# Tuning a nanobody against a cyanobacterial DOMON domain

The surface this nanobody covers, on a DOMON domain-containing protein from Cyanophyceae, is made of several strands, their neighbouring loops and a short stretch of helix. It mixes nonpolar side chains with charged ones and exposed backbone.

Target sequence: MAKKVVGIHLVCRQRLRVEELGNGKFKSGHWKIAESSANTAQYLALHESKNQPSYKQGIIEKWERSSERPDRIIFYVKATDEQKEWVGGGTGEKGYLWSDE

Starting nanobody: QVQLQESGGGLVQPGGSLRLSCAASGFSISNYLLSWVRQAPGEGREWVSAIIVVVNITYYADSVKGRFTIARDNVKNTLYLLMDSLKSDDTAVYYCARRDGMYSPLPVYSIWGQGTQVTVSS

Predicted complex (target, then binder):
């Protein structure tokens, strides 16, 4: 049984890759994320730094490939209120929560 | 075999309460986004509530905020919808559904329960 990405945590400084869409929704891109991860991820969490809880988070409703940067993805997210702690032990600015299965 | 099975619907007066249950088998609810979806006669589906169990992220449609509560019991592998202050507009068949993922650009819900009828009538 293969593990799958459930949550994506990204360092997004100064809200530079966040656009409010109204009605409790936002989008965030242009992220270099594998399609396999985007297809299974359920939530997105955006952090100013790894040592701070997320300042923007929510349920991913869809994604699309960036027309400007075709190797990158834009997430469309329904915002939720509960901040999330960073997940992932790597040195990069991407963290993943994986399924137990 | 992967299944979802709803129960707890019924006839209730306006202002009343019900608790819906959704028993899952063949998979752990802790690994998935699960939703309560309702469909009234002659209308489309409305996603009324959702939870990502592992991180306890919850969502409520504006039409039910403050009146409905999504909950779960990981030991029983069961999702709940606690409905209070019920109105005639809440009359619908209520389904639970599991989100399997996305196939660019849209989410896929391929596992659904059979539904349970909720009728709010004086």
């Amino acid at each position: 049984m293969a593990k799958k990405v459930v949550g994506i945590h990204l360092v997004c400084r100064q809200r530079l890759r966040v656009e409010e869409l109204g009605n409790g929704k936002f989008k965030s891109g242009h992220w270099k994320i594998a399609e396999s991860s985007a297809n299974t991820a359920q939530y997105l969490a955006l952090h100013e730094s790894k040592n701070q809880p997320s300042y923007k988070q929510g349920i991913i409703e869809k994604w699309e490939r960036s027309s400007e940067r075709p190797d990158r993805i834009i997430f469309y997210v329904k915002a939720t209120d509960e901040q999330k702690e960073w997940v992932g032990g790597g040195t990069g600015e991407k963290g993943y929560l994986w399924s137990d299965e | 075999q992967v299944q979802l099975q709803e129960s707890g619907g019924g006839l209730v007066q306006p202002g009343g309460s019900l608790r819906l249950s959704c028993a899952a088998s063949g998979f752990s609810i802790s690994n998935y986004l699960l939703s309560w979806v309702r469909q009234a006669p002659g209308e489309g589906r409305e996603w009324v509530s959702a939870i990502i169990v592992v991180v306890n992220i919850t969502y409520y449609a504006d039409s039910v905020k403050g009146r409905f509560t999504i909950a779960r019991d990981n030991v029983k592998n069961t999702l709940y919808l606690l409905m209070d202050s019920l109105k005639s507009d809440d009359t619908a068949v209520y389904y639970c559904a599991r989100r399997d993922g996305m196939y660019s650009p849209l989410p896929v819900y391929s596992i659904w329960g059979q539904g349970t009828q909720v009728t709010v009538s004086s």

Every structure and binding outcome here comes from computation, not experiment. Each design makes one or two swaps in the parent sequence, meaning the best one so far. Residues are numbered sequentially along each chain, not by an antibody scheme.

## CDR3 and the flanking positions

The first design is M102→H + P107→R, both in CDR3. M102 makes a backbone-to-backbone hydrogen bond with target N39 and lies against N39, I60, E61, K62 and W63, while P107 just grazes target E61. Put simply, the model has this binder sticking about as tightly as before, so the parent stays. H102 bonds to the target's A41 backbone and touches A41 and I60, R107 rests on target E61, and binder L33 loses its packing against target Q42. The gains may offset the losses.

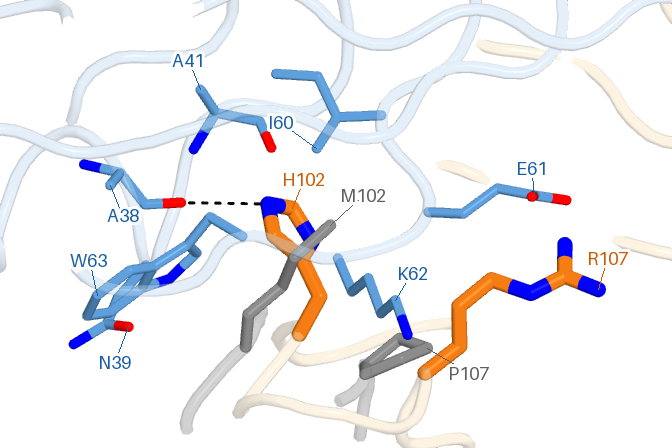
M102→H + P107→R near target N39, A41, I60 and E61, with old side chains gray, new ones orange and target residues blue. Dashes in these pictures mark polar contacts in a single prediction; only those that persist from model to model count as bonds in the text.

Next comes Y32→H + Y59→R. Y32 in CDR1 brushes target Q42, and Y59 in CDR2 leans on target K78. Owing to these swaps, the predicted complex weakens sharply. No reliable binding arrangement emerges. An arginine beside that lysine could bring charge repulsion, though neither swap is tested alone.

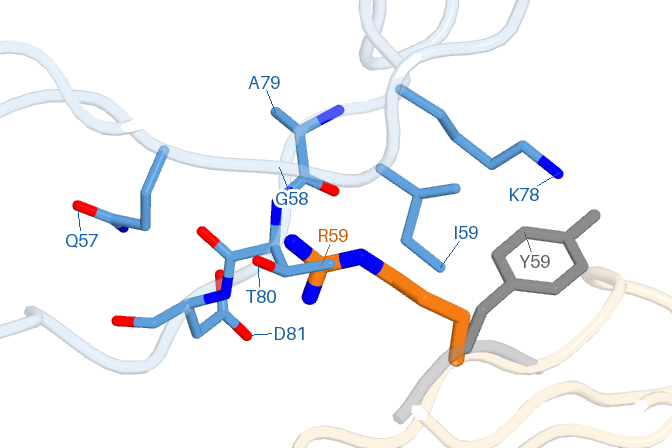
Y59→R laid onto the parent's pose, near target I59, K78 and T80.

In D100→S + P107→G, the binder's D100 in CDR3 has no lasting target contact, and P107 only skims target E61. For this variant, we'd expect binding to be weaker than the parent's. Neither new residue settles on the target, while binder Y103 gains contact with target W63 and binder L33 stops packing against target Q42. The original pair may help shape the loop.

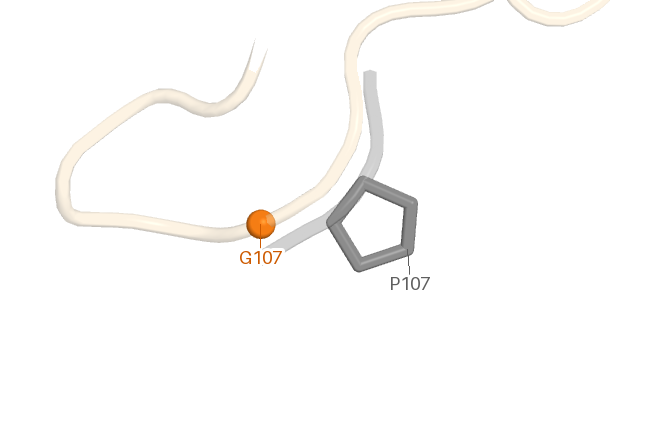
P107→G, with the old binder laid onto the new pose and no target residue near enough to draw.

S28→I + Y32→V changes CDR1, where S28 has no regular partner and Y32 lightly meets target Q42. In short, the binder is predicted to hold on much as before, and the swaps are not kept. Neither replacement makes a steady contact, suggesting that these side chains contribute little directly.

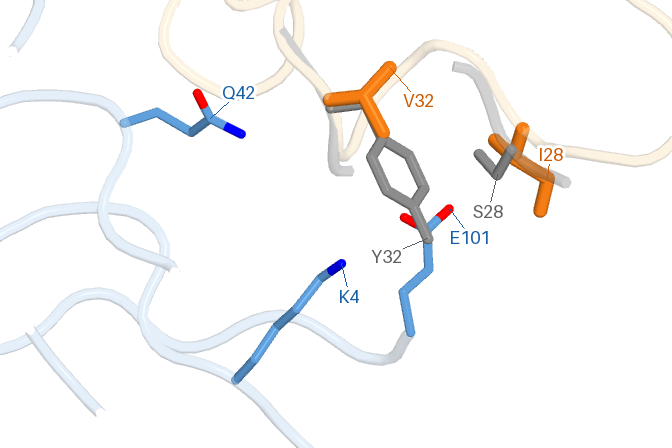
S28→I + Y32→V, with target K4, Q42 and E101.

## The patch around target Q42 and Y43

I52→V shortens a CDR2 side chain that sits against target Q42 and Y43. With this swap, the modelled complex strengthens, and V52 enters the parent sequence. Valine keeps both partners and adds target I59. The backbone of binder N31 now bonds to target Q42, binder R99 shifts a hydrogen bond from the target's Q42 backbone to that of A41, and binder M102 leaves target E61. A slightly smaller side chain probably lets the loops settle more comfortably.

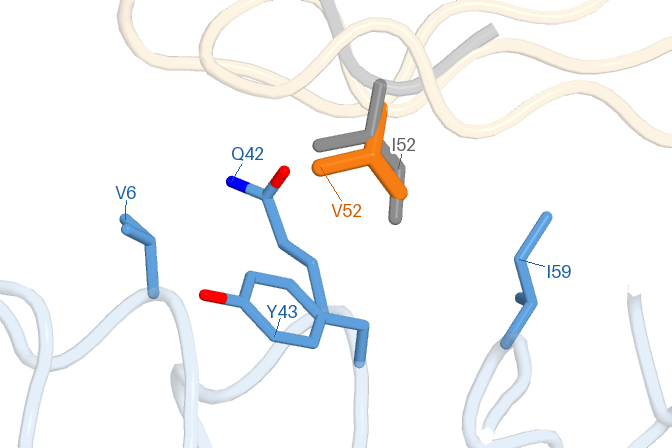
I52→V among target V6, Q42, Y43 and I59.

V55→D + I57→E also lies in CDR2. V55 touches target Y43 and bonds through its backbone to K84, while I57 nestles among target Y43, I59, T80 and K84. We'd expect this variant to bind far more weakly than the parent. It finds no dependable pose. Despite the nearby lysine, burying acidic groups in place of nonpolar ones is likely costly, since they must shed water.

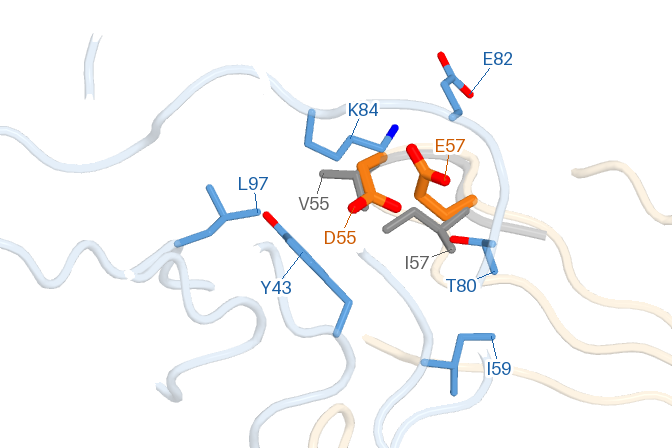
V55→D + I57→E laid onto the parent's pose, near target Y43, I59, T80 and K84.

V55→L + R99→K alters the same contact with target Y43, along with the CDR3 arginine that bonds to the backbone of target A41 and I60. Put simply, the pair is predicted to make the binder stick much less tightly. No trustworthy placement remains. Lysine keeps the charge but lacks arginine's flat array of hydrogen-bond donors, and leucine may crowd its site, so either could be responsible.

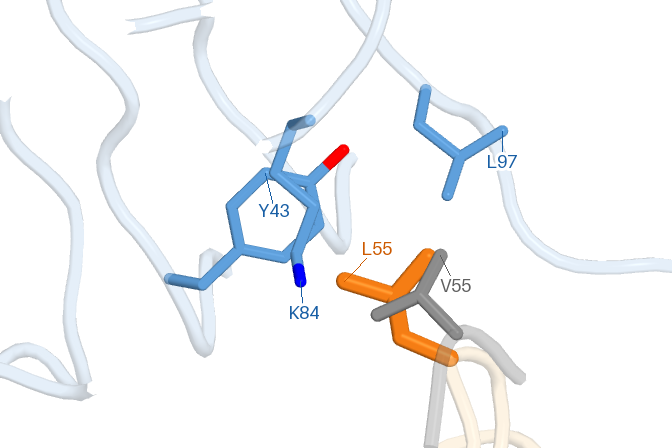
V55→L with target Y43, K84 and L97.

L33→T replaces a CDR1 leucine that rests against target Q42 and I59 and bonds to Q42 through its backbone. Owing to this swap alone, the computed complex weakens greatly. The binder has no convincing pose, perhaps because threonine is too short and polar to fill leucine's place.

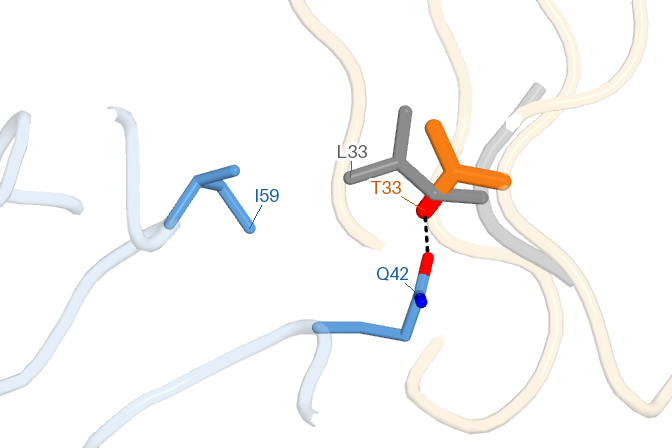
L33→T beside target Q42 and I59.

## Target W63 and the CDR1 edge

Y103→E + P105→L returns to CDR3. In the current parent, Y103 has no stable contact and P105 lies against target W63. For this variant, we'd expect stronger binding than the parent's, and both swaps are carried forward. L105 packs against W63 and also makes a backbone-to-backbone hydrogen bond with it, while E103 has no steady partner. Removing proline's constraint may help the backbones align, although E103 could contribute indirectly.

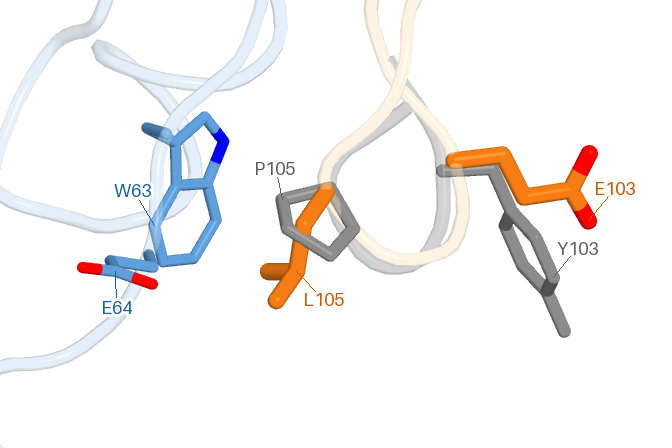
Y103→E + P105→L with target W63 and E64.

The next design is N31→H + L105→G. N31 in CDR1 bonds through its backbone to target Q42, and L105 holds target W63 as just described. In plain terms, the model has this binder sticking more tightly, and it becomes the parent sequence. H31 keeps the Q42 bond and adds one from its backbone to target K4. Its ring bonds to target S99 and the backbone of target D100, and rests against D100. G105 keeps the W63 backbone bond without the packing, while binder L33 loses its bond to Q42. Histidine's reach and glycine's flexibility may both help.

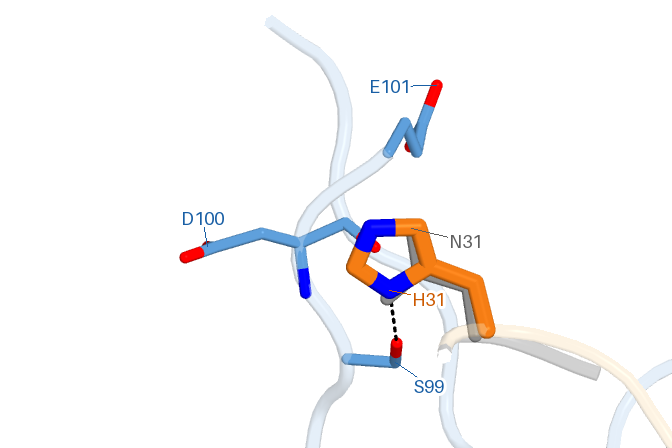
N31→H beside target S99, D100 and E101.

In L33→W + P107→L, the outgoing leucine lies on target Q42 and the proline only brushes target E61 and K62. As a result of these swaps, the predicted complex weakens severely. No clear pose forms. Tryptophan may be too bulky here, though losing the proline could also disturb CDR3.

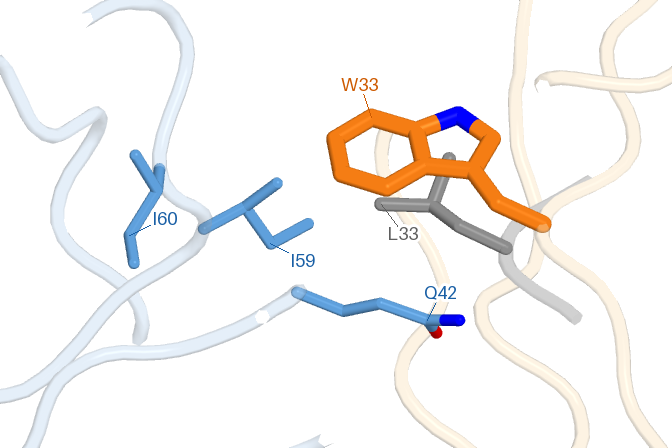
L33→W near target Q42, I59 and I60.

Y32→S removes a ring that makes only glancing contact with target K4 and Q42. Here we'd expect binding on par with the parent's, so the parent is retained. S32 still grazes Q42. Binder H31 trades its hydrogen bond to target S99 for packing, and loses its bond to target K4 and its packing against target D100. The tyrosine appears dispensable, and those particular histidine contacts may be too.

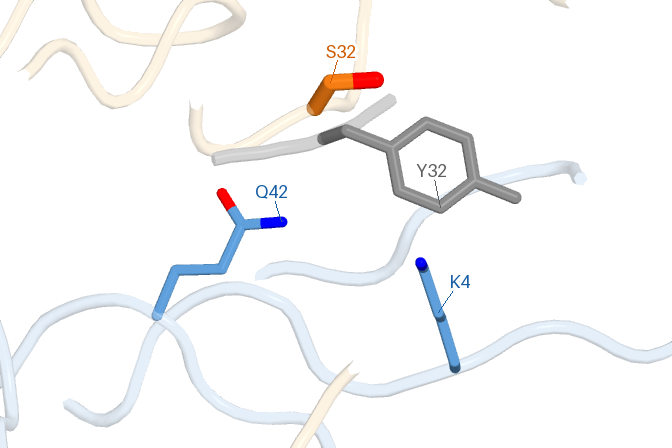
Y32→S with target K4 and Q42.

G105→P restores the starting residue where glycine pairs its backbone with that of target W63. Put simply, the swap makes the binder stick far less tightly in the model. Proline keeps that bond and adds packing against W63, and binder L33 regains its bond to target Q42, while binder H31 loses its bond to target K4. These contacts do not explain so large a drop. Proline's rigid ring may strain the loop.

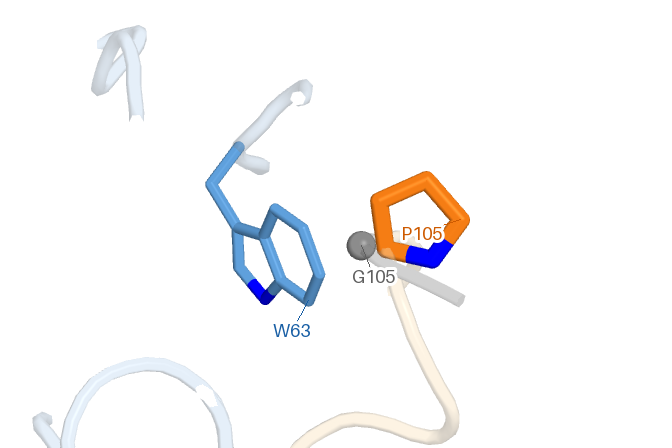
G105→P beside target W63.

## The centre, around target A41, I59 and I60

R99→I exchanges the arginine that bonds to the backbone of target A41 and I60. Owing to this swap, the modelled complex becomes much weaker. I99 makes no lasting contact, and binder H31 loses its bond to target S99. The likely cause is that a hydrocarbon side chain cannot donate hydrogen bonds to backbone carbonyls.

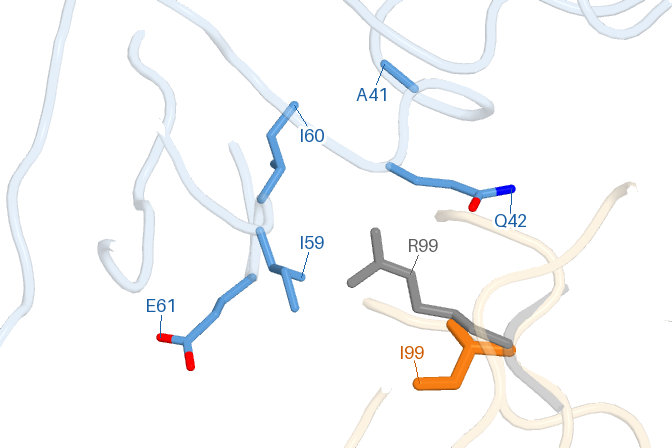
R99→I near target A41, Q42, I59 and I60.

V52→W enlarges the CDR2 residue that now touches target Q42 and I59. For this variant, we'd expect far weaker binding than the parent's. W52 meets target V6 and Q42, and binder V55, N56 and Y59 gain contacts with target L97, K84 and I59, respectively. However, binder H31 loses its bonds to target K4, Q42 and S99. The large ring seems to reseat CDR2 at CDR1's expense.

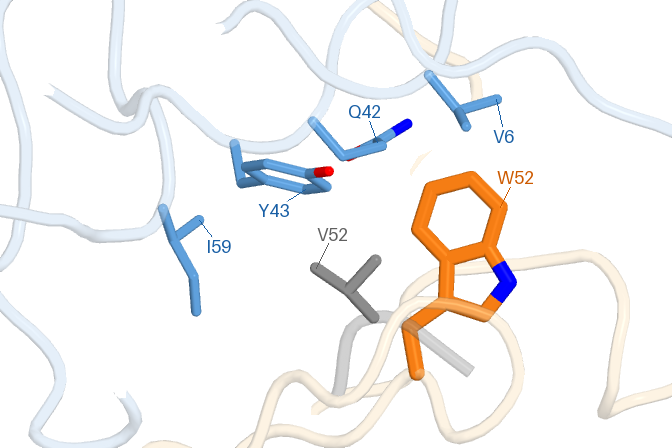
V52→W among target V6, Q42, Y43 and I59.

R99→T + G105→A changes residues that both grip target backbone, arginine at A41 and I60 and glycine at W63. In short, this binder is predicted to hold on much less tightly. It cannot be placed with confidence. Losing arginine may be enough, given the isoleucine result, and alanine's own effect is unknown.

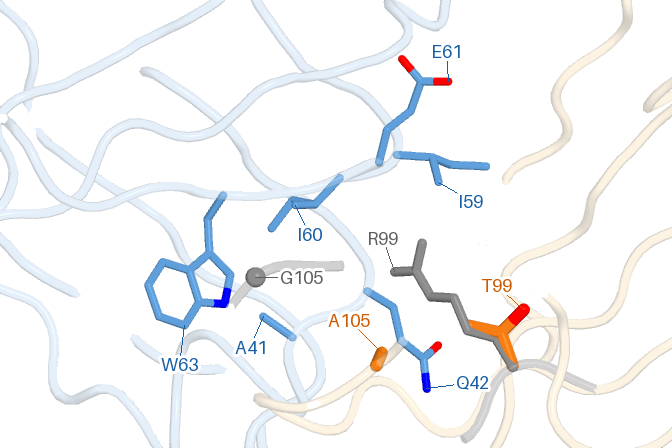
R99→T + G105→A laid onto the parent's pose, near target A41, I60 and W63.

## The whole interface

The best design overall carries N31→H + I52→V + Y103→E + P105→G. It is predicted to bind far better than the start, with a confidently modelled interface.

Final nanobody: QVQLQESGGGLVQPGGSLRLSCAASGFSISHYLLSWVRQAPGEGREWVSAIVVVVNITYYADSVKGRFTIARDNVKNTLYLLMDSLKSDDTAVYYCARRDGMESGLPVYSIWGQGTQVTVSS

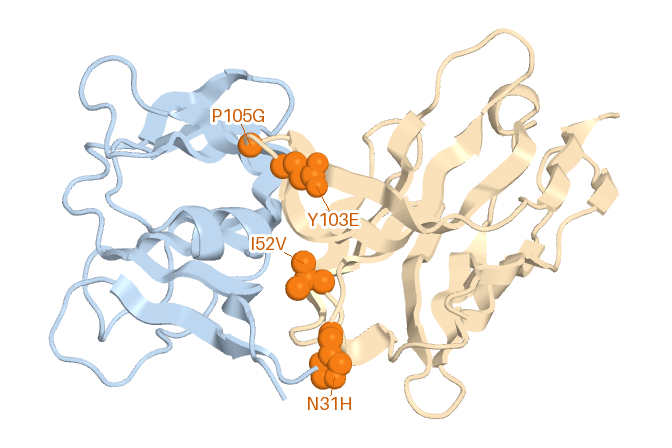
The final complex, with the target pale blue, the binder pale orange and side chains that differ from the start as orange spheres.

The predictions favor a binder that hydrogen-bonds to this target's exposed backbone. In CDR3, that means arginine at 99 for target A41 and I60, and glycine over proline at 105 for target W63. Binder M102 adds a backbone bond to target N39, though the position seems to allow change, and binder L106 rests on target K62. In CDR1, the favored design has histidine at 31 reaching target S99 and D100, although neither H31 nor E103 is tested alone.

Packing positions appear to prefer moderately sized nonpolar side chains: leucine at 33 and valine at 52 against target Q42, and valine at 55 and isoleucine at 57 against target Y43. Tyrosine at 59 covers target K78, while binder positions 28 and 32 look tolerant.

Single swaps argue against threonine at 33, tryptophan at 52, isoleucine at 99 and proline at 105. With less certainty, paired swaps also disfavor acids at 55 and 57, arginine at 59, tryptophan at 33, and lysine or threonine at 99.